Mutations in a minibinder against a Thermobacillus YugN-like protein

The binder covers a surface of the YugN-like family protein from Thermobacillus made of strands and adjoining loops, where aromatic side chains lie among charged ones. All structures and outcomes here are computational predictions, with no experimental check.

Target sequence: MIIEQSGLNGMTSDLAHLDESAEKLGFVRWQWEYNRATYDLKLEDRSNGDEYFLRISTRAVEGKLESPDAILSIESVYIGKATFPHGLDYESPIPEPILNTAKQRLNELKTLLS

Starting binder sequence: GKKVTLEDIRDWLMLIYFYIVDLPKEEKEEAIDEMLEFIYELNLLESVKRLFKKLLKFVLKTSDKEKVFKRIRKTYLEIAEEIKKNQ

Predicted structure:
């Protein structure tokens, strides 16, 4: 599920500040290529134990991810259901409490990056 | 049919990090067996399957999340190169 109205798309930050802000909120950063990073936050539905990953996709628009001064732009925000060991399911509905929690964390991140 | 993508590979590597590394030994062994059984039934290069197996053997021996995180990234790059070579 893509979260189209997150308020984060197109925002920029240097890598050091984005890492600090995201880590404060519990995100784990993955660097897969020279110029792409994904920030992941695990969310649990305590009613049934299902788990979801809130994912923020970023791209370096200046510099490289080896430098804390690199400038990252947020490209998309999306959420998927963990289906171990098969992968993430992006098509199944997201429970309203999980979606509300995700949106709250995105607002907190937006504030930290502002 | 469905072709395995690099995004699928990244998702599986992330599930290893989030769901296997911190498990107690007996649960970790079971989760690793389940992941390997799933991976080995996929239409993947044998070299890619072996890279996953090597990673999961490493994960069985350690709960140091920083070491596993670095090893996962290295494994991803090796898998991506293997897939690229065979296209």
């Amino acid at each position: 599920m893509i979260i189209e109205q997150s308020g984060l798309n197109g925002m920029t930050s240097d890598l050091a500040h984005l890492d600090e802000s995201a880590e404060k909120l519990g995100f784990v950063r993955w660097q897969w290529e020279y110029n792409r990073a994904t920030y992941d936050l695990k969310l649990e539905d305590r009613s049934n134990g299902d788990e979801y990953f809130l994912r923020i996709s970023t791209r370096a628009v200046e510099g490289k991810l080896e430098s804390p001064d690199a400038i990252l732009s947020i490209e998309s925000v999306y959420i998927g259901k963990a289906t171990f060991p098969h992968g993430l399911d992006y098509e199944s509905p997201i429970p309203e409490p999980i979606l509300n929690t995700a949106k709250q964390r995105l607002n907190e991140l937006k504030t930290l990056l502002s | 049919g469905k072709k395995v993508t690099l995004e699928d590979i990244r998702d599986w590597l992330m599930l290893i990090y989030f769901y296997i590394v911190d498990l107690p030994k007996e649960e970790k062994e079971e989760a690793i067996d389940e992941m390997l059984e799933f991976i080995y039934e996929l239409n993947l290069l044998e070299s890619v399957k072996r890279l996953f197996k090597k990673l999961l053997k490493f994960v069985l021996k350690t709960s140091d999340k920083e070491k596993v995180f670095k090893r996962i990234r290295k494994t991803y790059l090796e898998i991506a190169e293997e897939i690229k070579k065979n296209q």

The 87-residue binder lays helix 1 across target W30, W32, F53 and F84. Helix 2 meets target F84, P85 and H86, and helix 4 follows the target strand from R29 to E33. Each candidate is built on the current lead, initially the starting binder, and compared with it. All mutations are in the binder.

1. Versus the current lead, R10I is predicted to bind worse. In helix 1, R10 rests against target W32 and forms a salt bridge with target E33. Isoleucine keeps the ring contact but cannot pair with the acid, and binder Y76 also loses its hydrogen bond to E33. These polar losses may explain the decline.

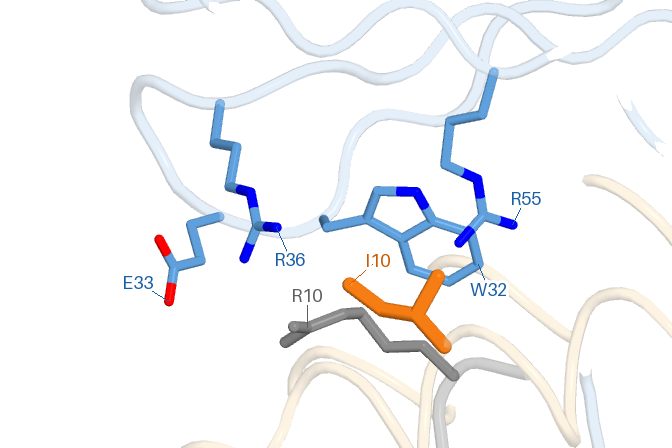
R10I near target W32 and E33, with the old side chain gray, the new one orange and target residues blue. The close-ups each come from a single predicted structure, whose polar contacts are dashed; the description keeps to bonds found in a majority of the models.

2. F18Y makes predicted binding much stronger. This helix 1 ring keeps its contact with target F53 and trades target V28 for W30. A hydroxyl may suit an aromatic patch bordered by charged residues, but no new hydrogen bond appears, and the contacts do not explain the size of the gain. The candidate becomes the current lead.

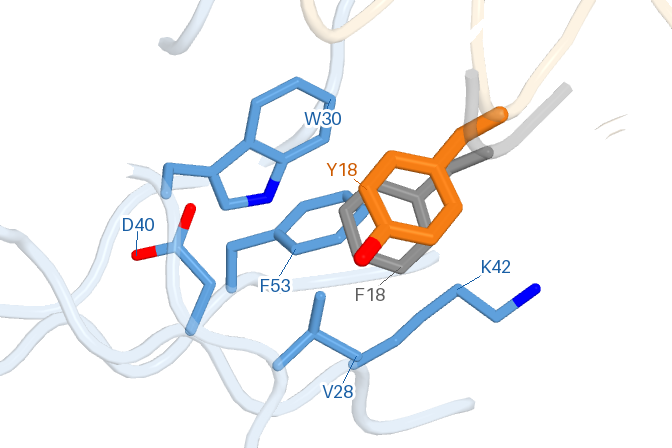
F18Y among target V28, W30, K42 and F53.

3. When R10Q+M35E+R73N is introduced, predicted binding is greatly weakened. Q10 lacks the salt bridge to target E33, and the shorter N73 in helix 4 loses the hydrogen bond to the backbone of target Q31. In helix 2, M35 lies against target F84 and P85, whereas E35 only grazes P85. A charge plausibly suits that nonpolar loop poorly, though no mutation is isolated.

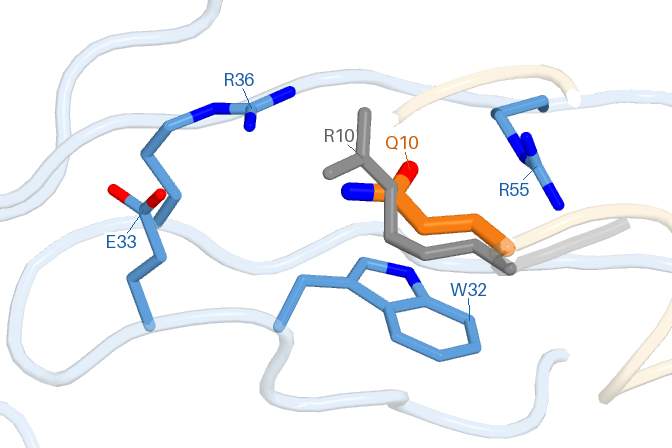
R10Q beside target W32 and E33.

4. The E7Q+F38S+I72R variant is predicted to bind about as well as the current lead, which stays. Q7 in helix 1 preserves the hydrogen bond to target Y78, while the small S38 in helix 2 nearly loses touch with target P85 and H86. R72 in helix 4 adds contact with target W30 and a hydrogen bond to the target's Q31 backbone, so gains may offset losses. Binder R10 also loses its salt bridge.

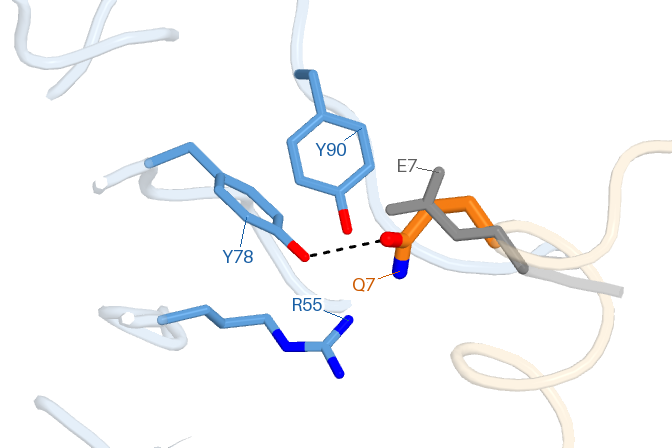
E7Q near target R55, Y78 and Y90.

5. Relative to the current lead, R10V is expected to bind worse. Like isoleucine, valine touches target W32 but offers target E33 no partner, and binder E7 shifts from target Y78 to R36. Branched nonpolar side chains seem a poor match here.

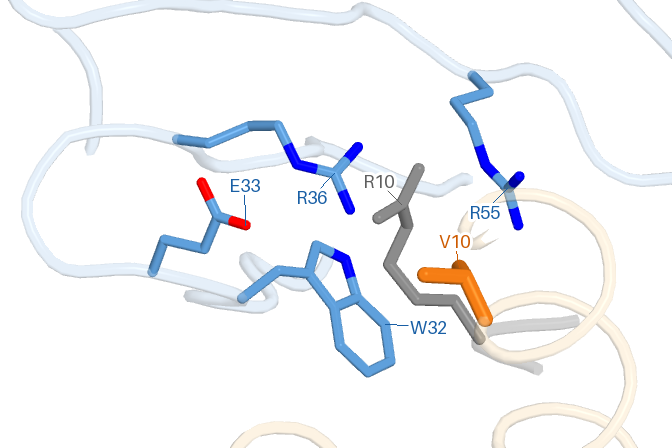
R10V near target W32, E33 and R36.

6. V4P+Y17W+F69K makes predicted binding stronger. The larger W17 in helix 1 spans target V28 and W30, where tyrosine reaches only W30. K69 in helix 4 gives up V28, stays against W30 and donates a hydrogen bond to the backbone of target R29. Loop position 4 has no lasting target contact before or after. The share of each mutation is unknown, and all pass into the new current lead.

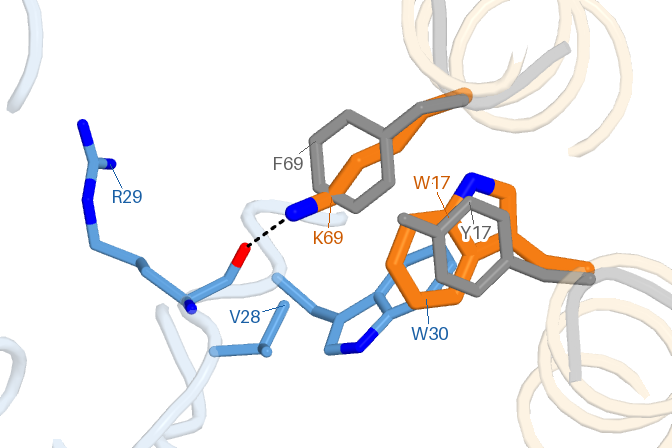
F69K and Y17W beside target V28, R29 and W30.

7. With F38Y introduced, predicted binding is essentially unchanged. Either ring lies against target P85 and H86, and the hydroxyl finds no partner. Binder Y18 loses contact with target W30 at no evident cost. The mutation is not kept.

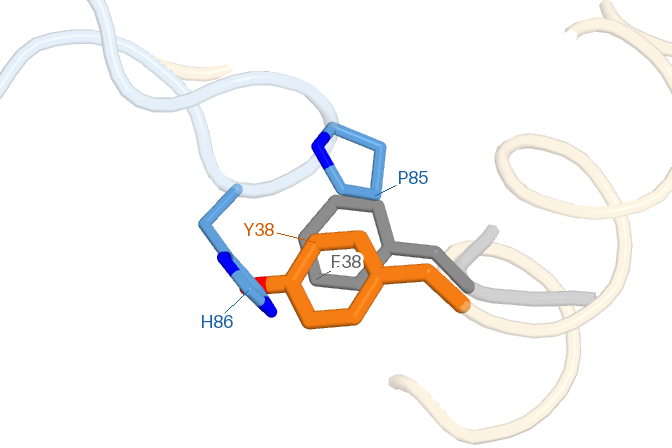
F38Y beside target P85 and H86.

8. For L15A+M35Q+R73E, the modelled interface binds much worse. L15 in helix 1 fits against target F84, P85 and G87, but alanine only brushes F84. Q35 likewise withdraws from F84. E73 retains the hydrogen bond to the target's Q31 backbone despite the charge reversal, so lost nonpolar packing at the loop is the likelier cause.

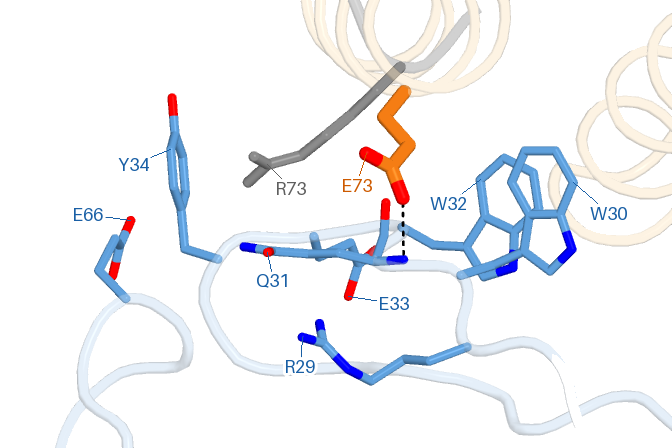
R73E along the target segment from R29 to Y34.

9. Versus the current lead, R10M+L15E+Y18F is predicted to bind far worse. M10 leaves target W32 and E33. E15 gains a hydrogen bond to the backbone of target G87, but loses target P85 and places a charge beside target F84. F18 moves from target W30 back to V28, undoing an earlier gain. Any of these may contribute.

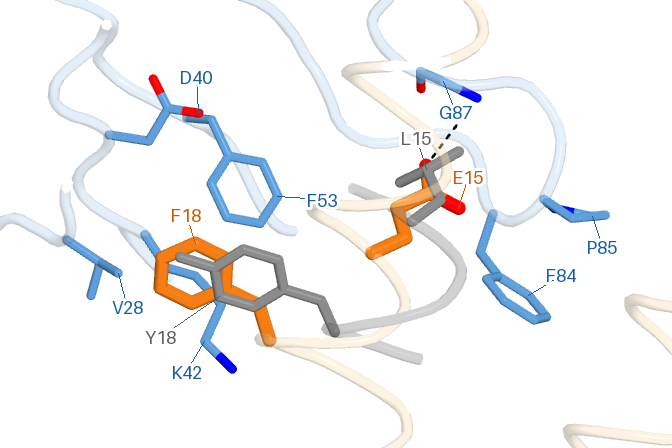
L15E and Y18F with target V28, K42, F53, F84, P85 and G87.

10. E7L+Y19F+F38Y makes predicted binding weaker. Leucine cannot keep the hydrogen bond from position 7 to target Y78. F19 in helix 1 stays against target F53 and A82, but loses target F84 and, lacking a hydroxyl, the hydrogen bond to target E51. Since F38Y alone is neutral, the other mutations are the more probable cause.

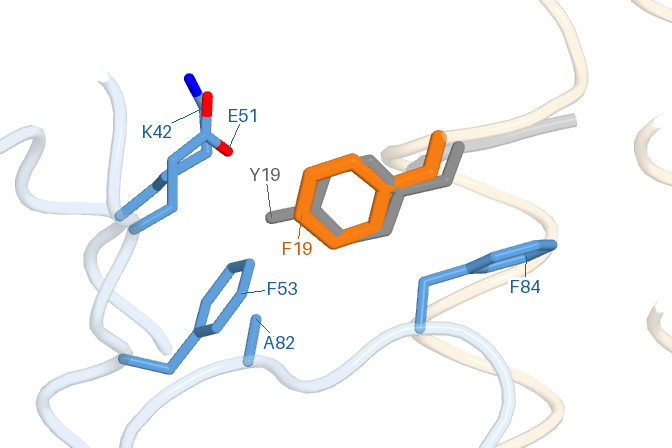
Y19F among target E51, F53, A82 and F84.

11. When E34L enters the current lead, predicted binding is about the same. Leucine in helix 2 meets target F84 and P85 just as glutamate does, suggesting that the charge matters little. The mutation is not kept.

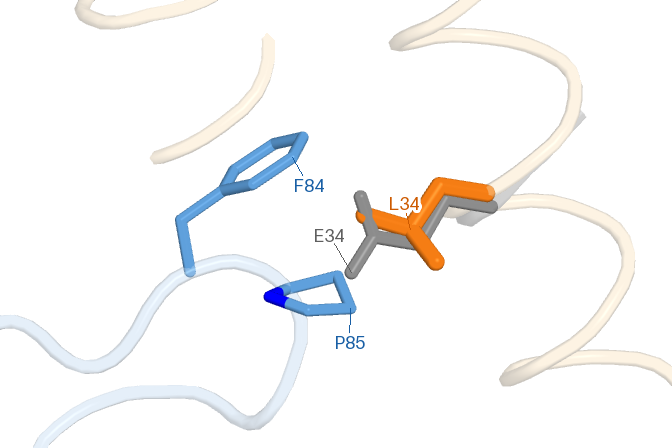
E34L against target F84 and P85.

12. The R10Q+W12L+F38Y variant is computed to bind no differently and is set aside. L12 in helix 1 replaces tryptophan's hydrogen bond to the backbone of target H86 with simple packing, and Y38 keeps the contacts of F38. Q10 touches target W32 without bridging to E33. The salt bridge is thus dispensable here, and its loss may not fully explain the isoleucine and valine results.

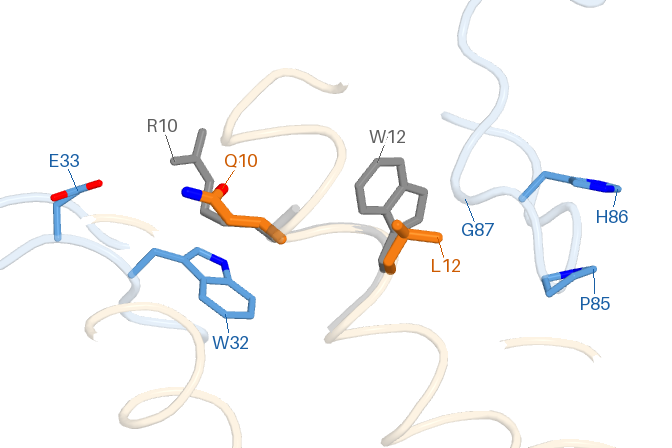
W12L and R10Q with target W32, E33 and H86.

13. Against the current lead, R10P+M35L+F38R is predicted to bind much worse. P10 loses the salt bridge to target E33, and proline may also distort helix 1. L35 and R38 still touch target P85 but release target F84 and H86, respectively. Helix strain and thinner coverage of the loop are both plausible causes.

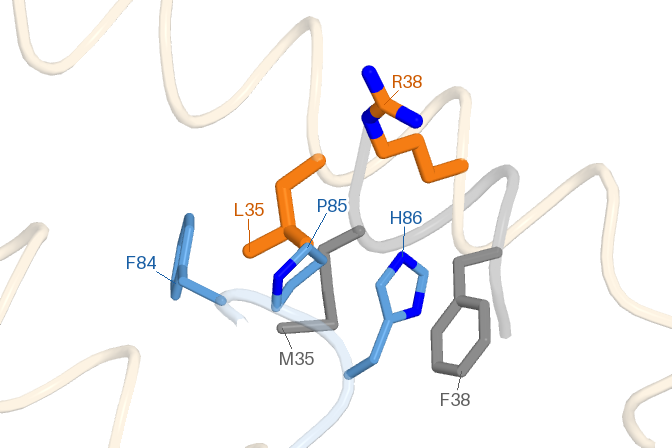
M35L and F38R beside target F84, P85 and H86.

14. L15M+W17I+Y76F makes predicted binding far weaker. M15 loses target P85, I17 no longer reaches target V28, and F76 in helix 4 lacks the hydroxyl that bonds to target E33. Binder K69 and R73 also lose their hydrogen bonds to the target backbone, suggesting a looser helix 4. The effects cannot be separated.

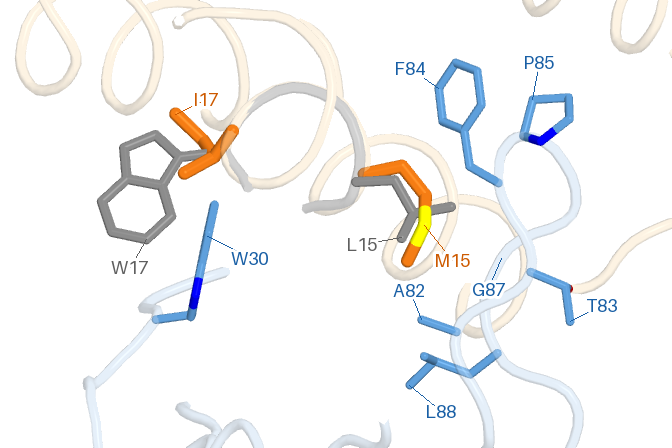
L15M and W17I with target W30, F84, P85 and G87.

15. Introducing E34K leaves predicted binding essentially unchanged. Lysine leaves target F84 and only skims P85, so this position appears peripheral. The current lead stays.

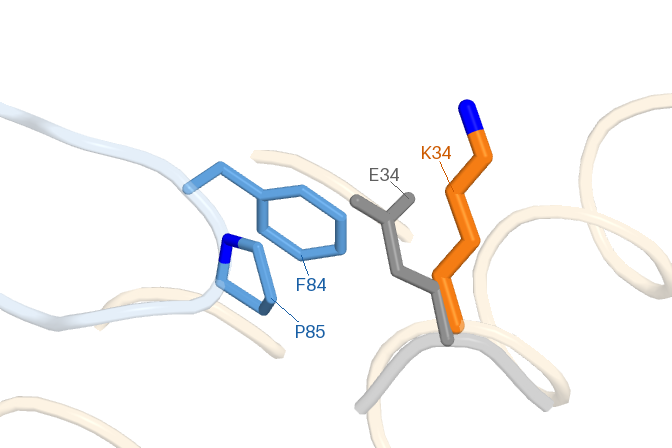
E34K near target F84 and P85.

16. For A31T, the modelled interface binds no differently. Threonine in helix 2 touches target F84 as alanine does, so there seems to be room for it. Binder L15, Y18 and E34 shed some packing without evident penalty. The mutation is not kept.

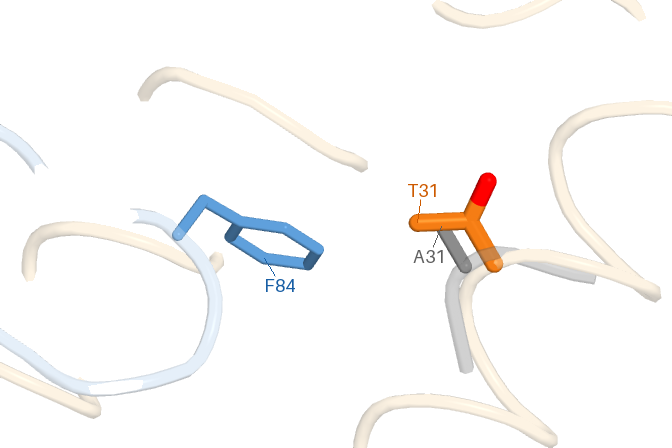
A31T beside target F84.

17. Versus the current lead, E7Q+R10N+M35R is expected to bind far worse. Q7 keeps its bond to target Y78, and N10 swaps the salt bridge with target E33 for a hydrogen bond to target R55. R35 bonds to the backbone of target P85 but leaves F84, while binder L15 loses F84 and P85. The new polar contacts apparently cannot offset the losses.

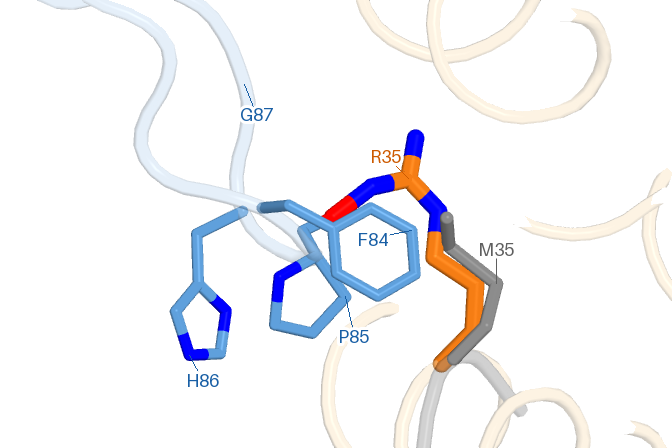
R35, from the M35R mutation, beside target F84, P85, H86 and G87.

18. L77I makes no appreciable difference to predicted binding. Either side chain in helix 4 only grazes target W32. Binder R10 again loses its salt bridge without evident cost, and the current lead stays.

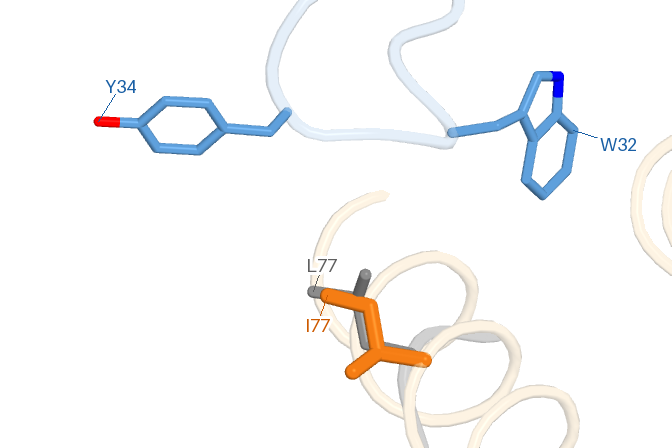
L77I near target W32 and Y34.

The best design carries V4P+Y17W+F18Y+F69K. It has a confidently modelled interface and is predicted to bind far better than the starting binder.

Final binder sequence: GKKPTLEDIRDWLMLIWYYIVDLPKEEKEEAIDEMLEFIYELNLLESVKRLFKKLLKFVLKTSDKEKVKKRIRKTYLEIAEEIKKNQ

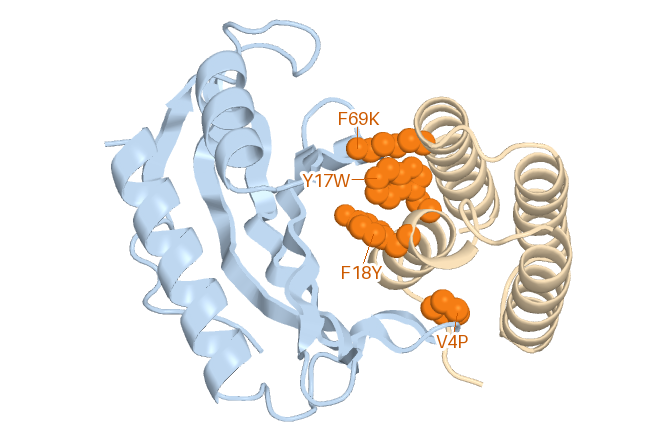
The final complex, with the target pale blue, the binder pale orange and side chains that differ from the start as orange spheres.

The predictions favor aromatic coverage of target V28, W30 and F53. Tyrosine at binder position 18 has the clearest support, while W17 and the backbone-bonding K69 are supported only together with P4. Binder D11, paired with target R55, and the nonpolar L13, M14 and I20 also line the interface but are untested.

At target F84 and P85, the predictions favor the nonpolar binder residues L15 and M35. Every candidate replacing either fares much worse, even with another nonpolar residue, though always alongside other mutations. Similarly indirect evidence favors hydrogen-bonding side chains at binder positions 7, 19 and 76, facing target Y78, E51 and E33. Position 10 suits arginine and tolerates glutamine in one combination, while positions 31, 34, 38 and 77 accept some variation. The changes to avoid are isoleucine or valine at position 10 and, less certainly, proline within helix 1 or small or polar replacements for L15 and M35.